A tryptophan sits on a short helix of this target, near one end of a site rich in leucines and phenylalanines and edged with arginines. The target is an alpha-1,6-glucosidases pullulanase-type C-terminal domain-containing protein from Pentapetalae, possibly just one domain of it.

Target sequence: MNGNKFRLDFSYSSNNWGVGLPPKGKNEHNWPLIKPRLQDPSFKPKSSHIVATLHNFLDLLRIRYSSPLFRLDTARAIQERVRFHNTGPSSIPGAIVMSIEDGHKGIPSVSQIDPIYSLIVVIFNARPSEFSYPSPALKDRKLELHPVQVMSADEIVKKSVYDSFSGGFTVPARTTTVFVESRNG

The starting design is a 63-residue minibinder with three helices: DYDFFDDEDDEEFLMDVAELMAMMQYIDTTDEENEILIQMILDDAPDYFDDDDIIFALAMYFT

Predicted starting complex, target first:
């Protein structure tokens, strides 16, 4: 293609999708549905929203690459490390509490693949309200907000709290929070 | 550190993902529309982006 100069507005003042569609491929059968929506000015997000979501997307990629525990590639590796906590008859709707616990020195049942983090807890709060989750299984841990989220432009995620004494988590409305435990403790 | 902005094509793709995320977050798009838009992003992703990278970020950002 003789360039894509008309697709991007680096001032972020326009909907880049409204300028042009990605190349055709397997998706051309879906174009009748989506193309009229992309041409509709009300379907166009504001530039400030696009910039905010870019920063959030980059933060999530940085989190993913901060640990091999986010890139487990075998069923066995996942089954050995991943647990879901907000489950069963007492589950609270609209939230996922997931832990990924790596192997510990001196405990050979699970190998150690992350030299930095021994435990990751991801709380996905899709609720329109704050999510508070008591977790006796996760009390007395050394979980802290992930360094990427500590430094994030997202001021809301920084309000997330873990209390080691109770094992309680508090996560703002519509927020995904990542807590990590460093091995050097 | 890493640098996601080494290439103009990388920046174009990252901005397409950001725009999709903004549409899903701030525009009243239906679940069917979101699925189509996500698939279009995955089909257009540069080879060095794993589909799992994009799925991870989207899953972490949305319900």
């Amino acid at each position: 293609m003789n360039g894509n100069k008309f697709r991007l507005d680096f001032s972020y003042s326009s909907n880049n999708w409204g300028v042009g569609l990605p190349p055709k491929g397997k998706n051309e059968h879906n174009w009748p549905l989506i193309k009229p929506r992309l041409q509709d000015p009300s379907f166009k997000p504001k530039s400030s929203h696009i910039v905010a979501t870019l920063h959030n997307f980059l933060d999530l990629l940085r989190i993913r690459y901060s640990s091999p525990l986010f890139r487990l590639d075998t069923a066995r590796a996942i089954q050995e490390r991943v647990r879901f906590h907000n489950t069963g008859p007492s589950s609270i709707p609209g939230a996922i509490v997931m832990s990924i616990e790596d192997g510990h020195k001196g405990i050979p049942s699970v190998s150690q693949i992350d030299p930095i983090y021994s435990l990751i807890v991801v709380i996905f709060n899709a609720r329109p309200s704050e999510f508070s989750y008591p977790s006796p299984a996760l009390k007395d841990r050394k979980l802290e907000l992930h360094p990427v989220q500590v430094m994030s432009a997202d001021e809301i995620v920084k309000k997330s709290v873990y209390d080691s004494f109770s094992g309680g988590f508090t996560v703002p409305a519509r927020t995904t929070t990542v807590f990590v435990e460093s091995r050097n403790g | 550190d890493y640098d996601f902005f080494d290439d103009e094509d990388d920046e174009e793709f990252l901005m397409d993902v950001a725009e999709l995320m903004a549409m899903m977050q701030y525009i009243d798009t239906t679940d069917e529309e979101n699925e189509i838009l996500i698939q279009m992003i995955l089909d257009d992703a540069p080879d060095y982006f794993d589909d799992d990278d994009i799925i991870f970020a989207l899953a972490m950002y949305f319900t």

All structures and binding outcomes here come from computation, and nothing has been measured. Each round makes replacements in the binder and is compared with the parent sequence, the best design up to that point.

What does Phe5→Glu do in the binder's opening loop?

Prediction: The design ranks better and becomes the parent sequence. Phe5 rests against target Leu58, whereas glutamate makes no lasting contact, so the interface does not explain the gain. This loop position may simply suit a side chain that is comfortable in water.

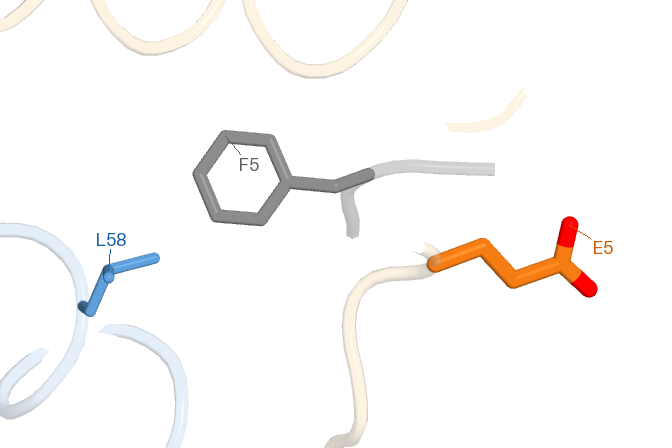
Phe5→Glu near target Leu58, with the old side chain in gray, the new one in orange and target residues in blue. These views use one predicted model apiece and draw its polar contacts as dashes; the text follows the consensus of the predictions, so the two can differ.

How does the binder respond to Gln25→Lys + Ile55→Tyr, in its first and third helices?

Prediction: Predicted affinity is higher, and both replacements are kept. Neither position holds a steady contact with the target before or after, although binder Ala57 now meets target Leu60. The benefit may be indirect, and it cannot be assigned to either replacement.

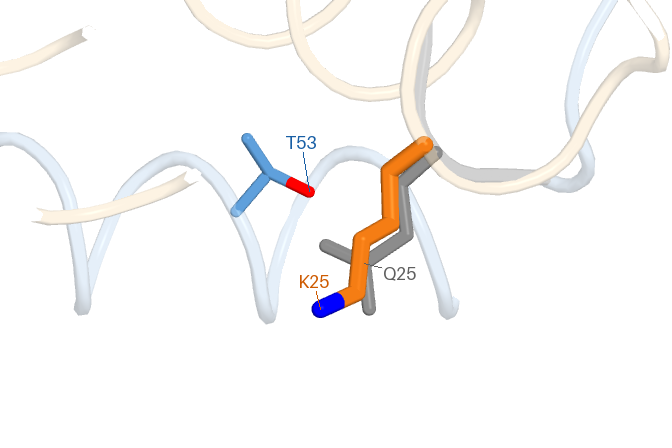
Gln25→Lys, shown with target Thr53.

What comes of Glu33→Gly + Met60→Leu, in the second and third helices?

Prediction: The design is far less likely to bind, by the model, and no reliable bound arrangement emerges. In the parent sequence, Glu33 forms a salt bridge with target Arg37. Met60 nestles among target Leu60, Val122, Phe124 and Thr176, with a backbone hydrogen bond to that threonine. Glycine removes a charge and tends to loosen helices, while leucine is branched and has less reach than methionine. Either could be responsible, and both are dropped.

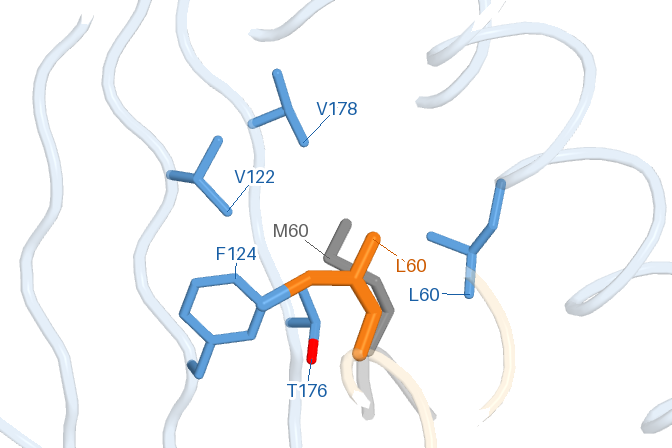
Met60→Leu among target Leu60, Val122, Phe124 and Thr176.

What if the pair is Glu19→Lys + Met60→Gln?

Prediction: The modelled interface deteriorates, so the parent sequence stays. In the first helix, Glu19 lies against target Pro45 and Ile50; lysine keeps Ile50 but trades Pro45 for Leu8 and Trp17. Gln60 hydrogen-bonds to target Asn56 and the Thr176 backbone, leaving the hydrophobic Leu60, Val122 and Phe124 behind. Polar bonds may be poor compensation for that packing, but the charge reversal and a shift in the binder's pose cloud the cause.

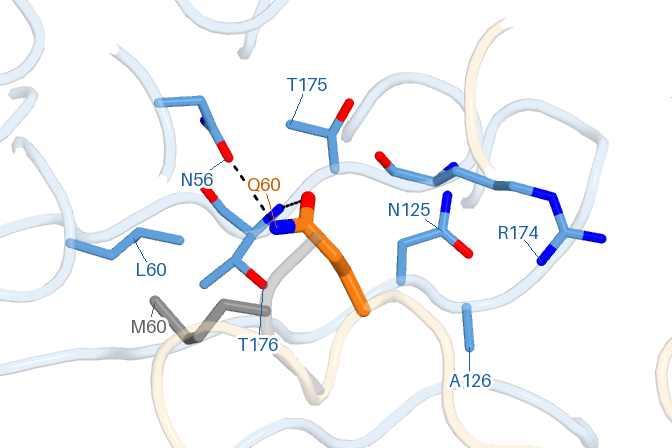
Met60→Gln with target Asn56, Leu60, Arg174, Thr175 and Thr176.

Does Ile36→Val matter in the second helix?

Prediction: The rank is about the same, and isoleucine stays. Valine, one carbon smaller, still touches target Asn30 and Ile34 but lets go of Leu33. Binder Glu33 picks up that leucine, which may offset the loss.

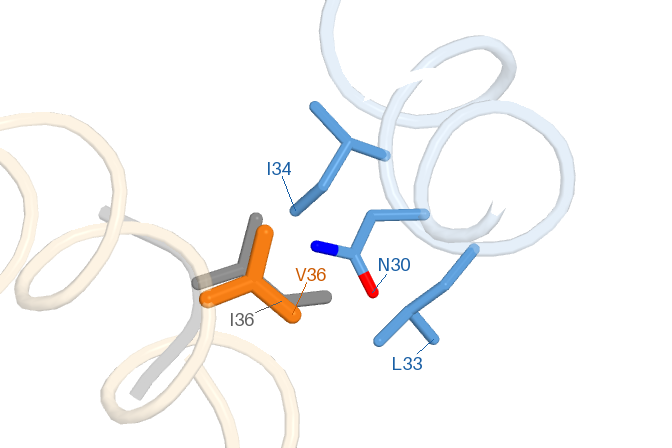
Ile36→Val beside target Asn30, Leu33 and Ile34.

And Leu37→Tyr, next door?

Prediction: Predicted affinity is essentially unchanged, and the replacement is not adopted. Leucine and tyrosine both lean on target Ile34, so the ring seems to fit without finding a new partner. Binder Ala57 loses touch with target Leu60 at no evident cost.

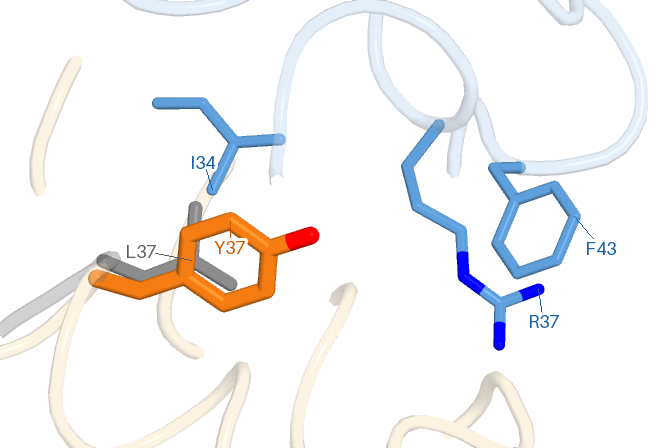
Leu37→Tyr near target Ile34, Arg37 and Phe43.

What happens with Met60→Val alone?

Prediction: This is predicted to impair binding severely, and methionine remains. Valine preserves the backbone hydrogen bond and the contacts with target Leu60, Phe124 and Thr176, but it no longer reaches Val122. Binder Tyr61 also slips off target Leu60, and binder Leu20 off target Trp17. Here the damage belongs to a single replacement, suggesting that the pocket needs methionine's long, flexible, nonpolar chain.

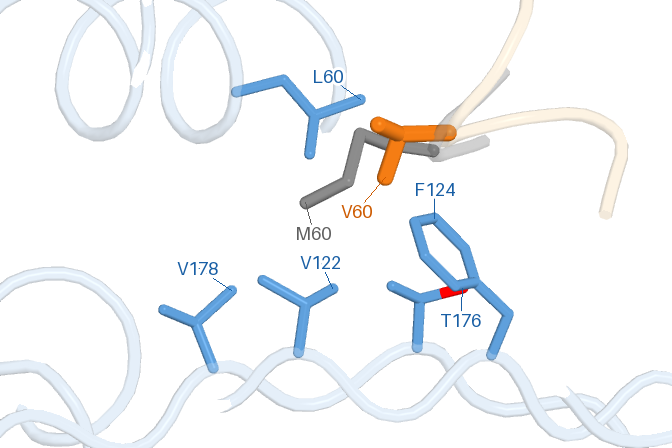
Met60→Val with target Leu60, Val122, Phe124 and Thr176.

How does Met15→Leu fare in the first helix?

Prediction: The design ranks about level with the parent sequence, which is retained. Met15 sits against target Leu54, and leucine only grazes it. Elsewhere, binder Asp16 gains a salt bridge to target Arg7, while binder Leu20 and Met40 leave target Trp17. This methionine's contact appears to contribute little.

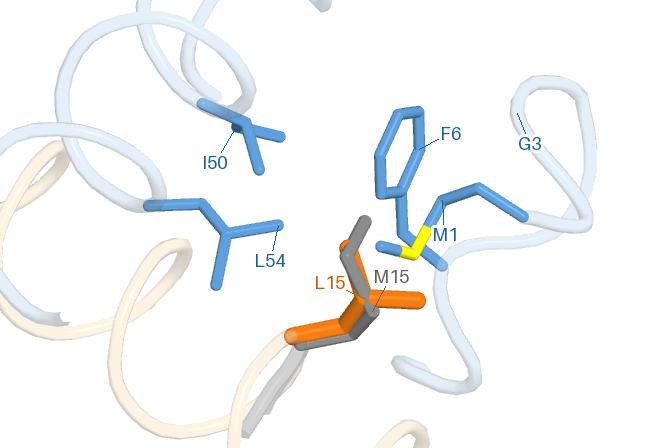
Met15→Leu near target Ile50 and Leu54.

What is the effect of Ala22→Lys + Phe56→Leu?

Prediction: Predicted affinity is much lower, the model finds no convincing placement for the binder, and the pair is discarded. Ala22, in the first helix, fits against target Pro45 and Ile50, where a long, charged lysine may have no room. Phe56, in the third, lies on target Arg64 and Phe70, a pairing well suited to an aromatic ring that leucine lacks. Neither replacement is tested alone.

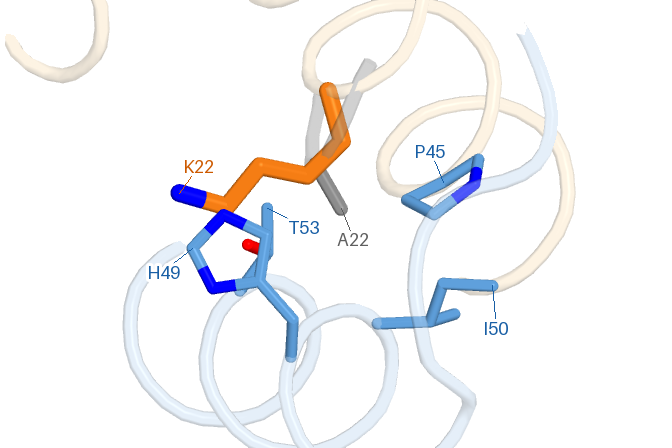
Ala22→Lys facing target Pro45, His49, Ile50 and Thr53.

Where does Tyr2→Leu + Ile27→Gln, both in loops, take the design?

Prediction: The modelled interface improves, and both replacements join the parent sequence. Tyr2 has no stable partner, but Leu2 settles against target Tyr65. Ile27 touches target Phe43; glutamine keeps that contact, adds Pro45 and hydrogen-bonds to the backbone of target Ser42 and Phe43. Its own backbone bonds to target Arg37. An amide is a natural match for exposed backbone groups, though Leu2 may account for some or all of the gain.

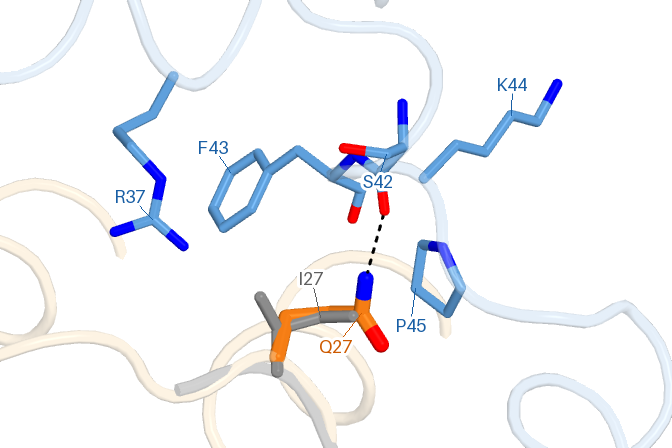
Ile27→Gln with target Arg37, Ser42, Phe43 and Pro45.

What does Phe13→Tyr change in the first helix?

Prediction: The design is about as likely to bind as before, by the model, and phenylalanine stays. Neither ring engages the target consistently, so the added hydroxyl apparently has little to act on.

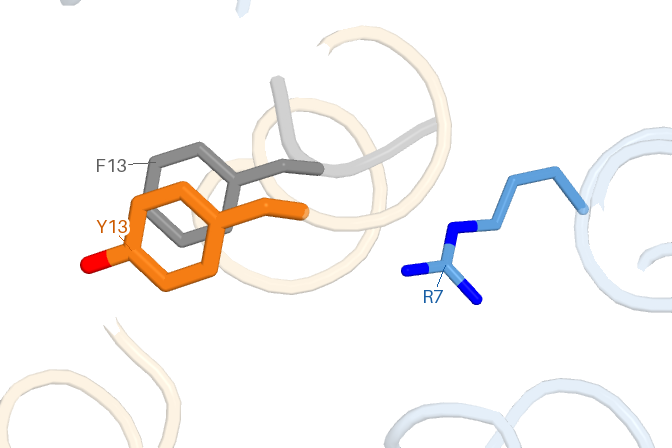
Phe13→Tyr, shown with target Arg7.

How about Phe62→Leu, in the loop after the third helix?

Prediction: This is predicted to improve binding, and it is carried forward. Neither side chain makes a steady target contact, and the only other difference is that binder Ala18 loses target Ile50. The contacts offer no explanation.

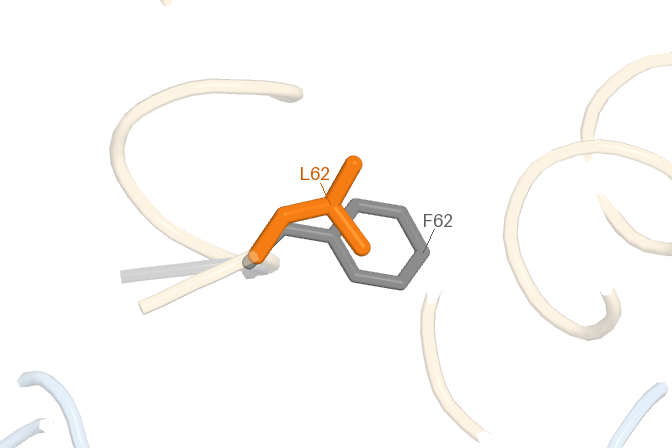
Phe62→Leu, with no target residue close enough to draw.

What follows from Phe4→Tyr + Met15→Glu?

Prediction: Predicted affinity holds roughly steady, and the parent sequence is unchanged. Loop residue Phe4 touches target Leu58, and Met15 by now only brushes target Ile50 and Leu54. Neither new side chain keeps those contacts, while binder Glu19 gains a salt bridge to target Lys44. Both positions look peripheral, unless that bridge masks a loss.

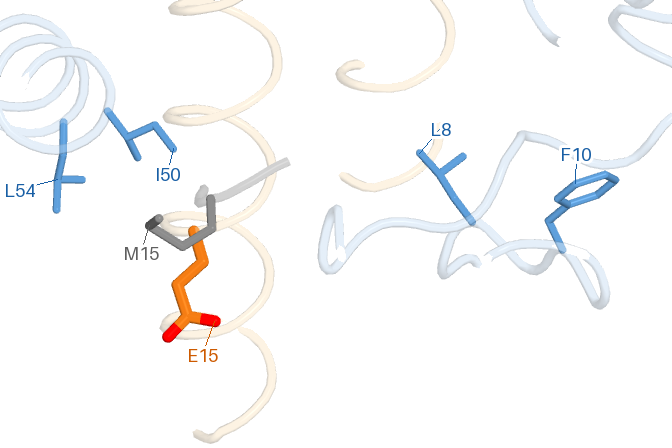
Met15→Glu near target Leu8, Phe10, Ile50 and Leu54.

How does the third helix take Ala59→Ser + Met60→Tyr?

Prediction: The design ranks far worse, and neither replacement is kept. Ser59 meets target Phe124 more fully than alanine does, but Tyr60 only skims target Thr176, giving up the rest of the pocket and the backbone hydrogen bond. Binder Tyr61 also loses its hydrogen bond to target Thr53. A rigid ring probably cannot follow methionine's path, although serine may share the blame.

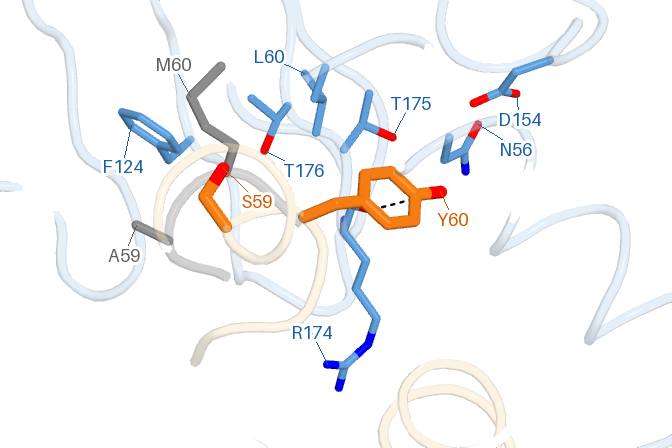
Ala59→Ser + Met60→Tyr with target Asn56, Leu60, Phe124 and Thr176.

What does Gln27→Trp do in the loop after the first helix?

Prediction: The modelled interface deteriorates sharply, and glutamine stays. Tryptophan lies against target Arg37 and Phe43 and hydrogen-bonds to the Phe43 backbone, but it loses glutamine's contact with target Pro45 and the backbone bond to Arg37. Farther off, binder Glu19 leaves target Pro45 and binder Met60 leaves target Val122. The bulky ring may disturb the seating of the whole binder.

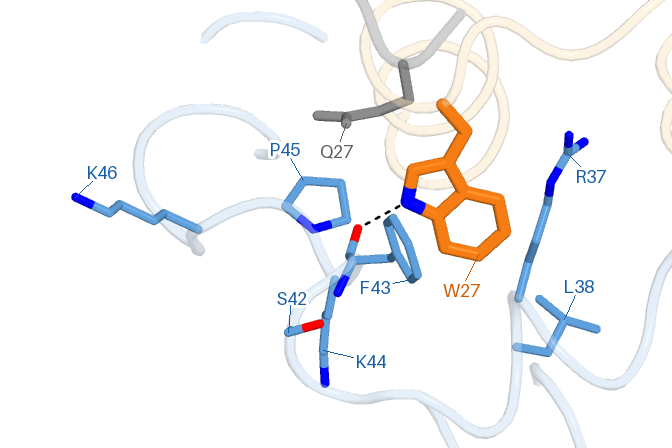
Gln27→Trp with target Arg37, Leu38, Phe43 and Pro45.

The best design carries Tyr2→Leu + Phe5→Glu + Gln25→Lys + Ile27→Gln + Ile55→Tyr + Phe62→Leu. It ranks far better than the start, and its interface is predicted with confidence.

Final sequence: DLDFEDDEDDEEFLMDVAELMAMMKYQDTTDEENEILIQMILDDAPDYFDDDDIYFALAMYLT

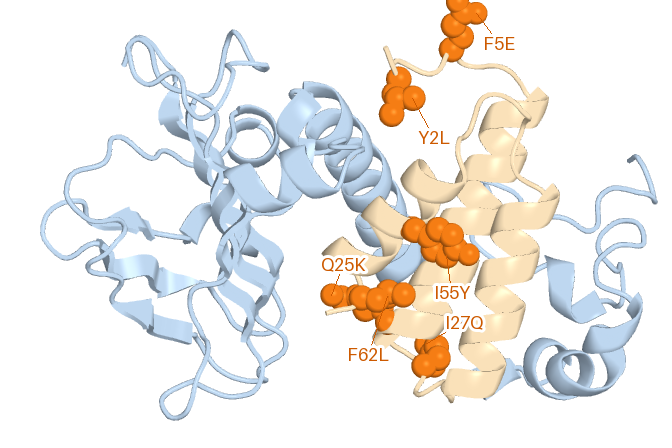
The final complex, with the target in pale blue, the binder in pale orange and side chains that differ from the start as orange spheres.

For this target, the predictions favor a long, flexible, nonpolar side chain at binder position 60, reaching target Leu60, Val122 and Phe124. Every design lacking that methionine fares worse, though only valine is tested alone. At binder position 27 they favor glutamine, slim and polar, beside target Arg37, Phe43 and Pro45, and they strongly disfavor tryptophan.

On evidence from paired replacements, they also support keeping the binder's small Ala22 against target Pro45 and Ile50, its aromatic Phe56 on target Arg64 and Phe70, its acidic Glu33 by target Arg37, its Glu19 near target Pro45, and its Leu2 against target Tyr65. Binder Leu14, Val17 and Met21 cover target Phe57, and binder Asp53 pairs with target Arg64, but these are untested. Binder positions 4, 13, 15, 36 and 37 tolerate the replacements tried, and positions 5 and 62 do better in the model without phenylalanine. The main things to avoid are a short, polar or aromatic side chain at binder position 60 and a bulky ring at position 27.